# Designing an antibody Fv against RaiA

The target is ribosome-associated translation inhibitor RaiA from a Gemmatimonadota bacterium.

Target sequence: MKVEIVARHCELDDALREKAESIVDRWPRYDSSASHARLAFDVQGSSHTVDAQVWRDRHEPVAAKGEGGDFRAALDEVDERIRRILRKDKQKRSKHQTEPADFPG

Starting Fv, numbered sequentially along its heavy (HC) and light (LC) chains: VH: QVQLLESGAVLARPGTSVKISCKASGFNFTWWIMHWVKQRPGQGLEWIGGNDPEDGETMYDPKFQGRVTITADTSTSTVFMELSSLRSEDTAVYYCARSKQGGLAYWGQGTLVTVSS VL: DIQMTQSPSSLSASVGDRVTITCKASQDIENQLSWYQQKPEKAPKSLIYYAYYLEDGVPSRFSGSGSGTDYTLTISSLQPEDFATYYCLQYYGNPLTFGGGTKVEIK

This is the structural model for those sequences.
Amino acid sequence: MKVEIVARHCELDDALREKAESIVDRWPRYDSSASHARLAFDVQGSSHTVDAQVWRDRHEPVAAKGEGGDFRAALDEVDERIRRILRKDKQKRSKHQTEPADFPG
Amino acid sequence: QVQLLESGAVLARPGTSVKISCKASGFNFTWWIMHWVKQRPGQGLEWIGGNDPEDGETMYDPKFQGRVTITADTSTSTVFMELSSLRSEDTAVYYCARSKQGGLAYWGQGTLVTVSS
Amino acid sequence: DIQMTQSPSSLSASVGDRVTITCKASQDIENQLSWYQQKPEKAPKSLIYYAYYLEDGVPSRFSGSGSGTDYTLTISSLQPEDFATYYCLQYYGNPLTFGGGTKVEIK
Repeated sequence: MKVEIVARHCELDDALREKAESIVDRWPRYDSSASHARLAFDVQGSSHTVDAQVWRDRHEPVAAKGEGGDFRAALDEVDERIRRILRKDKQKRSKHQTEPADFPG
Repeated sequence: QVQLLESGAVLARPGTSVKISCKASGFNFTWWIMHWVKQRPGQGLEWIGGNDPEDGETMYDPKFQGRVTITADTSTSTVFMELSSLRSEDTAVYYCARSKQGGLAYWGQGTLVTVSS
Repeated sequence: DIQMTQSPSSLSASVGDRVTITCKASQDIENQLSWYQQKPEKAPKSLIYYAYYLEDGVPSRFSGSGSGTDYTLTISSLQPEDFATYYCLQYYGNPLTFGGGTKVEIK
């Protein structure tokens, strides 16, 4: 899955960027139609946020926000929320269609 | 720099087992899925299975079911493949590969396993 | 299992030619297809993921297209270094499956 990473009012070290990429790489396991994502990192005072948008083939984009005392916490929260949304939406679709394999990619 | 360094060539007898390794460097090992791919001499590529080192989840091609075990050691950043009950058709080069964006972006140099009767 | 039918199995072309290689999946794989280049006695090199995104450092003469079950790798102007075998891989479902390969020979 293609990922665009944007940093606002901050700079991302290599380790954080790698973690973000690895998280996004796993999202198609929950919905194989996921094609690309944009992660926007921002910090205001001590509040760190990550906004995620995920585009999907022939389906509405999904979005979620994570917040924490550092970017790793914010990123982990956005990952959990995106995984939940993707799983829930796929389950709704599968009641009307044959499902793809559970472990794509 | 991402590097995948595989163990050396192996000569084995039919009916025995072999365990080969792939040592990873240049990235956070537990964050990426690791795969094994087979290529017989002069033939195409065949996926064997994958392992997620973060939680130990594995998947195998059913063709290798019961004969292959993929494991990882996070303390050494190494993924392993053990193939048992070796046959002549198991003579091949075995590649490890790391996922990126669903595909297999990074590849080891390959390990030749020769099964001679 | 999802079958990947790759064609042709081999071809010969001249430097500067446009080369087209196809992969057909036995079901809709929703663009979850990657392309690889392999030279003799070398590991495969990733060229394209998600049917049409170029990997970093891959020359722009390589492009991918297609959707559903039918996918194409195009080399717009064949170069001497493009002499290799090319494979597609579907990663929509397990097991992951490769196409049979296309050997590109330069005349």

All structures and binding outcomes here were computed, not measured.

## The heavy-chain loops and their light-chain neighbors

Once HC Gln101Asn and LC Glu30His/Tyr53Met were in the sequence, predicted affinity was higher. In CDR-H3, Asn101 kept glutamine's backbone hydrogen bonds to target Met1 and Asp25. LC Met53 rested against target Lys2 as tyrosine had, and LC position 30 still only grazed the target. These contacts did not explain the gain, but the variant became the template, the design on which further swaps were made.

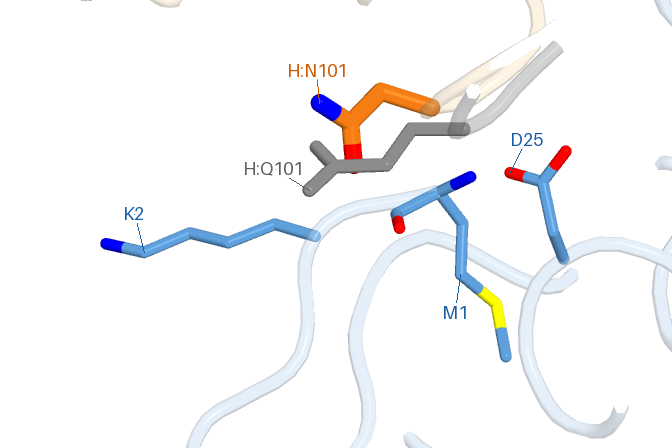
HC Gln101Asn beside target Met1, Lys2 and Asp25, with the old side chain gray, the new one orange and target residues blue. Here and below, any dashes link polar atoms that lie close in one sampled model; some don't hold up in repeat predictions, and the text doesn't count them.

With HC Phe27Ile/Ser99Pro/Lys100Glu, predicted binding went down sharply. The complex could not be modelled reliably. Ser99 had leaned on target Gly105, while Phe27 and Lys100 made only glancing contact. Proline may have distorted CDR-H3, or glutamate may have been repelled by target Glu21 and Asp25.

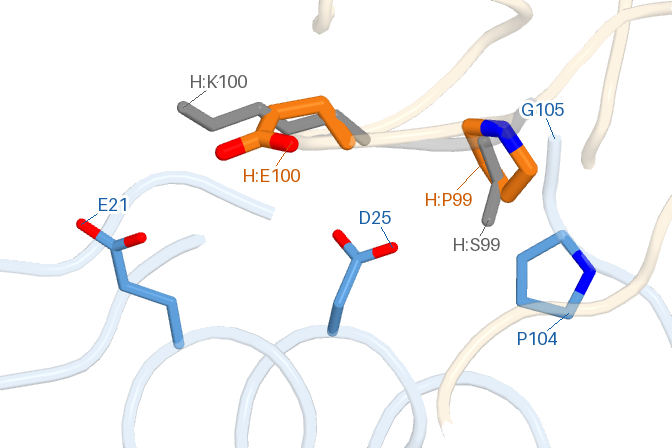
HC Ser99Pro/Lys100Glu laid onto the template's pose, near target Glu21, Asp25 and Gly105.

What HC Glu54Ser/Asn101Gln with LC Gln32Ser did to predicted binding was reduce it greatly. No dependable pose emerged. HC Glu54, in CDR-H2, had formed salt bridges with target Arg26 and Arg83, and LC Gln32 had hydrogen-bonded to the backbone of target Ser32. Serine, short and uncharged, was probably a poor substitute for either.

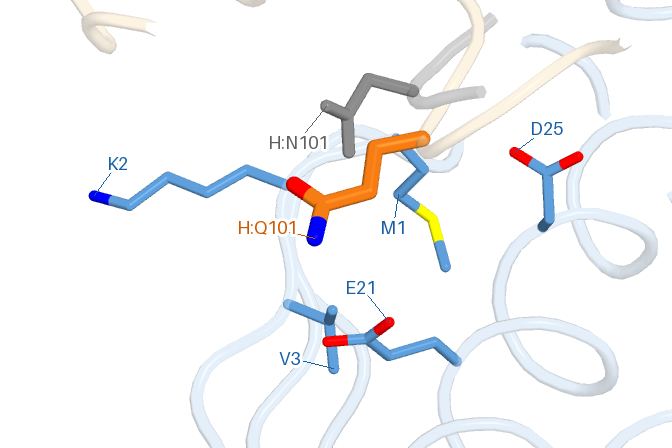
HC Asn101Gln near target Met1, Lys2 and Asp25.

Once HC Gly50Leu/Gly102Arg and LC Met53Gln were in place, modelled affinity was lower. HC Gly102 had made backbone hydrogen bonds to target Asp25 and Gly105. Arginine traded them for contact with target Pro28 and Phe103, while HC Ile33 and Glu57 lost touch with Phe103. LC Gln53 still met target Lys2. The bulkier replacements for glycine may have crowded the target's tail.

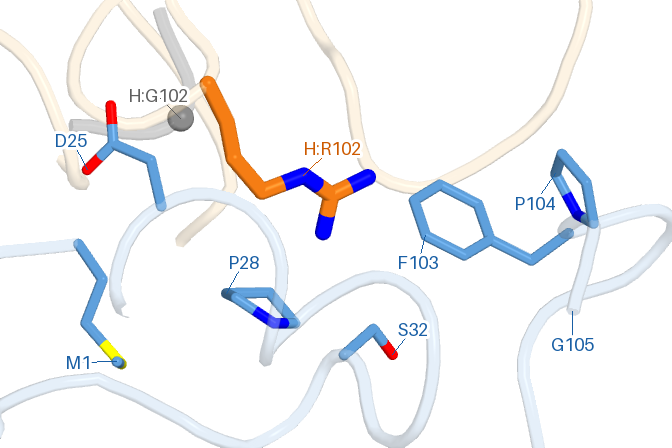
HC Gly102Arg among target Asp25, Pro28, Phe103 and Gly105.

## The light chain at target Ser32 and Asp57

With HC Ala105Gly and LC His30Glu/Tyr50Lys/Leu96Phe, predicted binding went up. The pose shifted, and LC Glu30 now hydrogen-bonded to target Ser32 and formed a salt bridge with Lys90. In CDR-L2, Lys50 replaced tyrosine's hydrogen bond to target Asp57 with a salt bridge and reached the Ser32 backbone, while LC Tyr52 also bonded to Asp57.

HC Gly105 and LC Phe96 made no lasting contact, and HC Asp55 and Glu57 lost salt bridges to target Arg29. The new charge pairs plausibly outweighed that loss, though no swap was tested alone. This became the template.

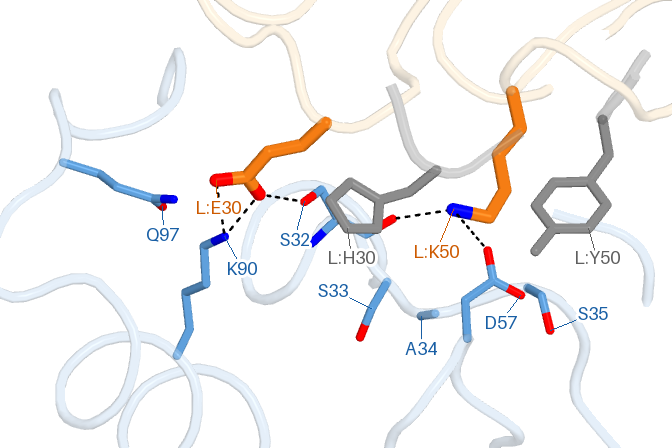
LC His30Glu/Tyr50Lys with target Ser32, Ser35, Asp57 and Lys90.

The effect of LC Lys50Tyr/Met53Tyr/Phe96Leu was to reduce predicted binding. Tyr53 added a hydrogen bond to target His36, Tyr50 found the backbone of target Ser33, and Leu96 brushed target Phe103. However, both the position 50 salt bridge and LC Tyr52's hydrogen bond to target Asp57 disappeared, suggesting that holding this aspartate mattered more.

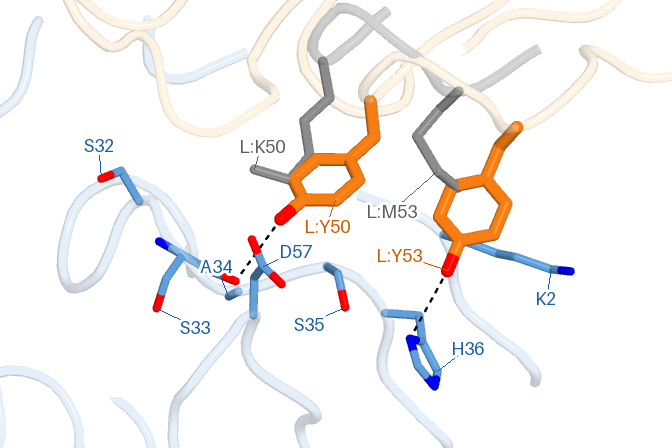
LC Lys50Tyr/Met53Tyr near target Lys2, Ser33, His36 and Asp57.

## Charged residues on both chains

Once HC Asp52Ile was in the sequence, predicted affinity was far lower. The aspartate had formed a salt bridge with target Arg26, whereas isoleucine only skimmed Arg26 and Pro104. As a lone swap, this was good evidence that the arginine needed an acidic partner here.

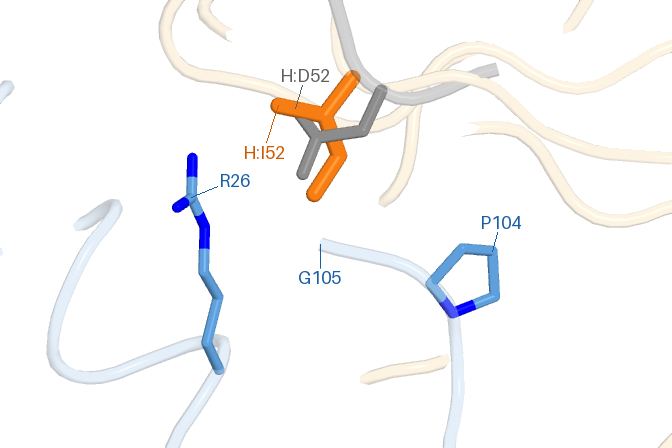
HC Asp52Ile beside target Arg26, Pro104 and Gly105.

With LC Glu30Tyr, computed binding fell steeply. Tyrosine hydrogen-bonded to target Gln97 but gave up glutamate's links to Ser32 and Lys90. A neutral ring apparently could not replace the carboxylate in this pose.

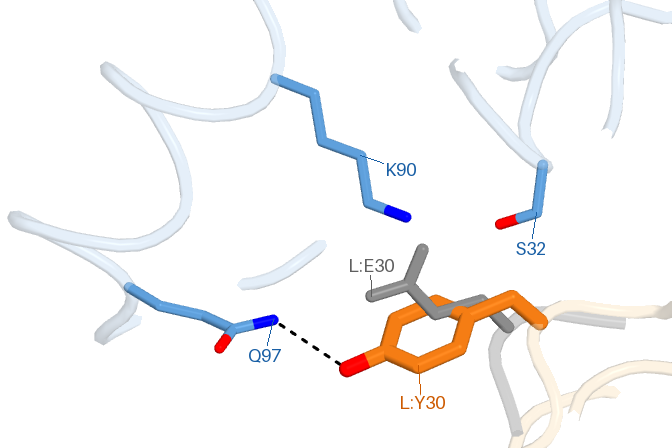
LC Glu30Tyr near target Ser32, Lys90 and Gln97.

What HC Asn101Ser with LC Glu30Leu/Leu54Met did to predicted binding was weaken it severely. The pose became uncertain. Leucine could not make LC Glu30's polar contacts, and serine may have disturbed HC Asn101's hold on target Met1 and Asp25. LC Leu54 had made no regular contact.

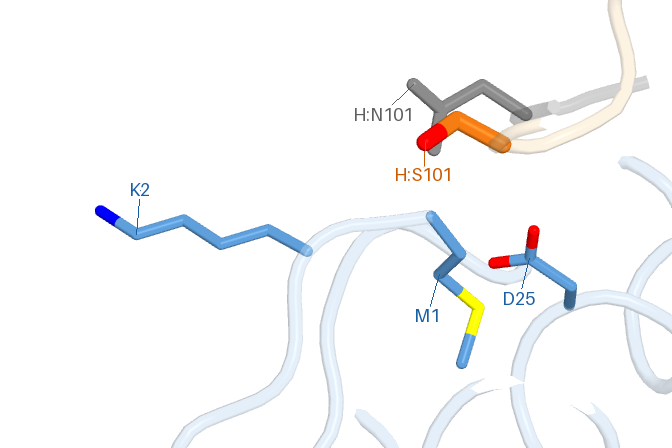
HC Asn101Ser near target Met1, Lys2 and Asp25.

Once LC Lys50Asn/Tyr52Leu/Leu54Asn/Tyr91Ile was introduced, expected affinity was much lower. The model gave no trustworthy arrangement. Leu54 and Tyr91 had not engaged the target consistently, but Lys50 and Tyr52 had both held target Asp57. Losing that charge and hydroxyl together was a likely cause.

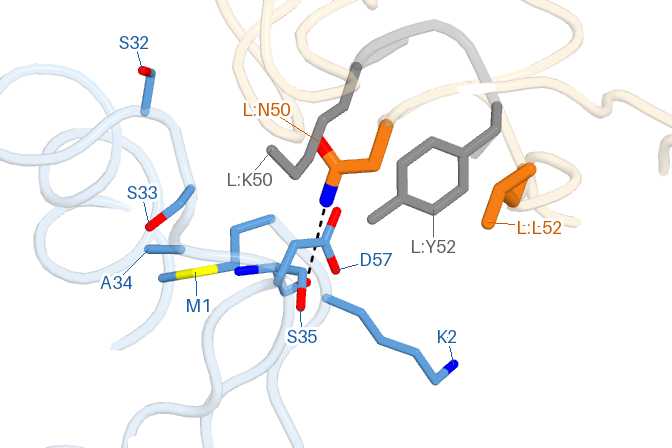
LC Lys50Asn/Tyr52Leu near target Ser32, Ser35 and Asp57.

With LC Tyr49Glu/Lys50Thr/Tyr92Ala, predicted binding dropped a long way. Glu49 lost tyrosine's faint contact with target Met1 and Lys2, and Ala92 just brushed target Ser32. Thr50, short and neutral, no longer reached target Asp57, and LC Tyr52 let go too. HC Glu57 regained its salt bridge to target Arg29, evidently without compensating.

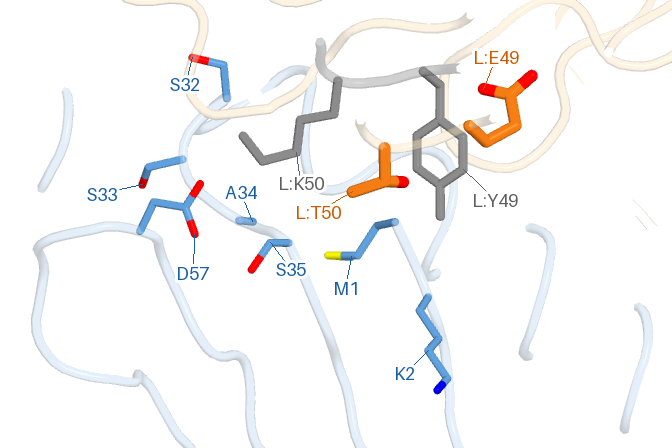
LC Tyr49Glu/Lys50Thr near target Met1, Lys2, Ser35 and Asp57.

The LC Glu30Pro variant reduced modelled binding heavily. Proline hardly reached target Ser32 and offered Lys90 no charge. LC Tyr52 also lost its bond to target Asp57, hinting that CDR-L1 helped position the neighboring loop.

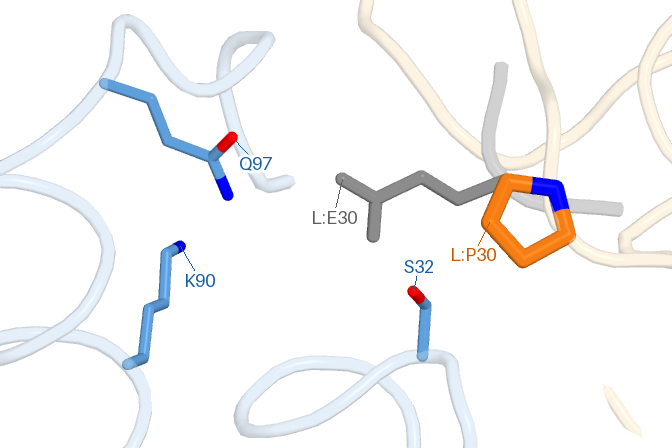
LC Glu30Pro beside target Ser32, Lys90 and Gln97.

Once HC Phe27Pro and LC Glu30Met/Tyr49Phe/Phe96Ile were in, predicted affinity was far lower. No credible pose was found. Of the replaced residues, only LC Glu30 had made firm contacts, and methionine could not pair with target Lys90. The other swaps may also have disrupted the Fv itself.

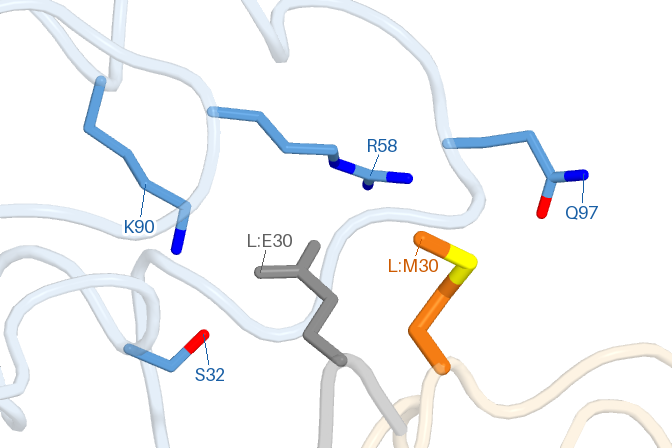
LC Glu30Met near target Ser32, Lys90 and Gln97.

## Around the target's C-terminal tail

With HC Lys100Asn and LC Asp28Ser/Gly93Ile/Asn94Tyr, predicted binding went down sharply. The Fv could not be placed with confidence. HC Lys100 had only grazed target Asp25 and the others had no stable contacts, so lost interactions explained little. Larger side chains might have reshaped CDR-L3.

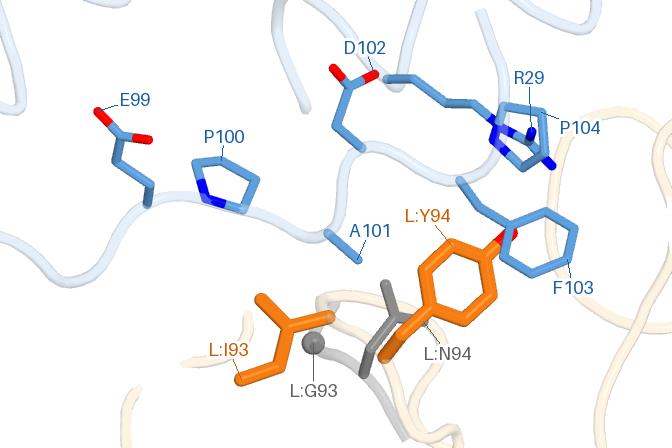
LC Gly93Ile/Asn94Tyr laid onto the template's pose, near target Arg29 and the stretch from Glu99 to Pro104.

What LC Gln27Asn/Tyr49Trp/Tyr92Phe did to computed binding was reduce it greatly. Yet contacts grew: Trp49 settled against target Met1 and Lys2, Phe92 against target Thr98 and Pro100, and LC Asn94 against target Ala101. Asn27 also skimmed Thr98. The contacts did not account for the decline.

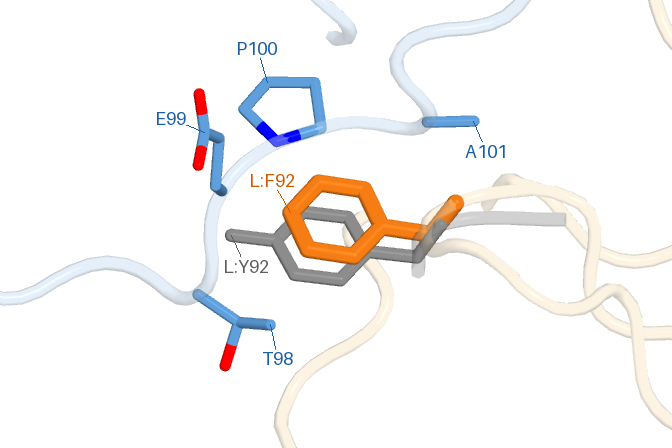
LC Tyr92Phe beside target Thr98, Pro100 and Ala101.

Once HC Gly50Arg and LC Asp56Pro/Tyr92Phe/Asn94Leu were present, predicted affinity was much lower. No reliable complex resulted. Only LC Asp56 had touched the target, faintly at Lys2. Arginine may have been too large for HC position 50, as leucine may have been earlier, but neither swap was isolated.

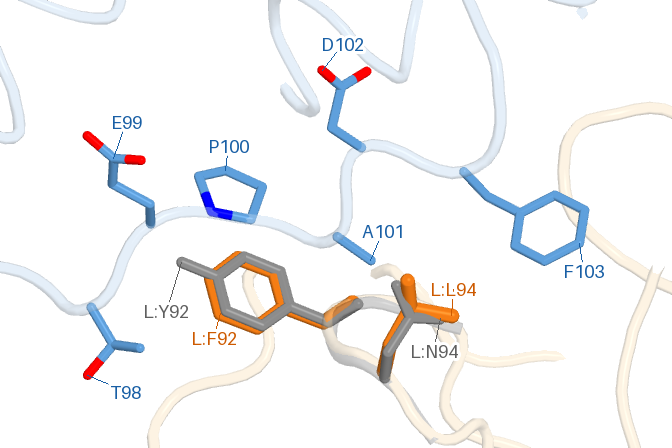
LC Tyr92Phe/Asn94Leu laid onto the template's pose, near target Thr98, Pro100 and Phe103.

With HC Thr58Ile, predicted binding went up substantially. Neither threonine nor isoleucine made sustained target contact from this CDR-H2 position, but LC Phe96 now nestled against target Phe103. The effect was presumably indirect, perhaps a small adjustment of the surface cradling that ring. The swap was kept.

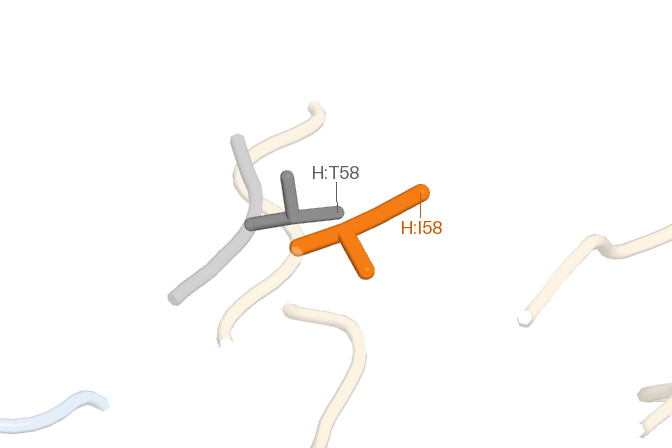
HC Thr58Ile, with no target residue close enough to be drawn.

## The whole interface

The best design carried HC Thr58Ile/Gln101Asn/Ala105Gly and LC Tyr50Lys/Tyr53Met/Leu96Phe, with LC position 30 back at glutamate. Its interface was modelled confidently, and it was predicted to bind far better than the start.

Final sequence: VH: QVQLLESGAVLARPGTSVKISCKASGFNFTWWIMHWVKQRPGQGLEWIGGNDPEDGEIMYDPKFQGRVTITADTSTSTVFMELSSLRSEDTAVYYCARSKNGGLGYWGQGTLVTVSS VL: DIQMTQSPSSLSASVGDRVTITCKASQDIENQLSWYQQKPEKAPKSLIYKAYMLEDGVPSRFSGSGSGTDYTLTISSLQPEDFATYYCLQYYGNPFTFGGGTKVEIK

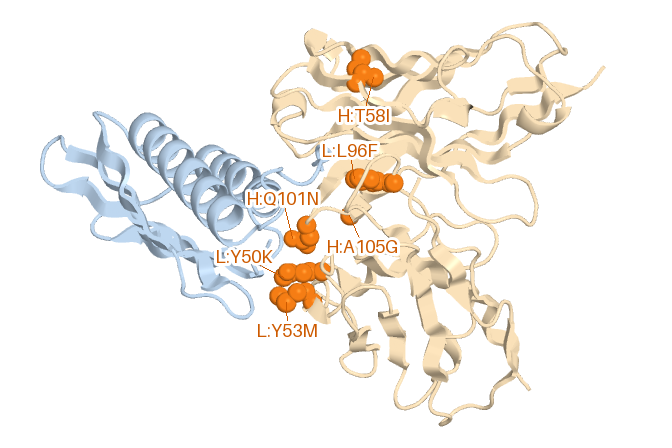
The final complex, with the target pale blue, the binder pale orange and side chains that differ from the start shown as orange spheres.

The predictions favored matched charges: HC Asp52 and Glu54 against the patch of target Arg26, Arg29 and Arg83, LC Glu30 against target Lys90, and LC Lys50, backed by Tyr52, against target Asp57. Lone swaps supported HC Asp52 and LC Glu30 most directly.

Around those pairs, HC Trp31 and Trp32, never varied, covered the target helix from Ala15 to Asp25. HC Asn101 hydrogen-bonded to target Met1 and Asp25, and LC Gln32 to target Ser32. Hydrophobic HC Met59 and LC Phe96 met target Phe103, apparently helped by isoleucine at HC position 58.

The predictions argued against neutralizing the paired charges and, less cleanly, against bulk at HC Gly50 and Gly102 or remodelling CDR-L3. Extra contact area alone was no guarantee of better predicted binding.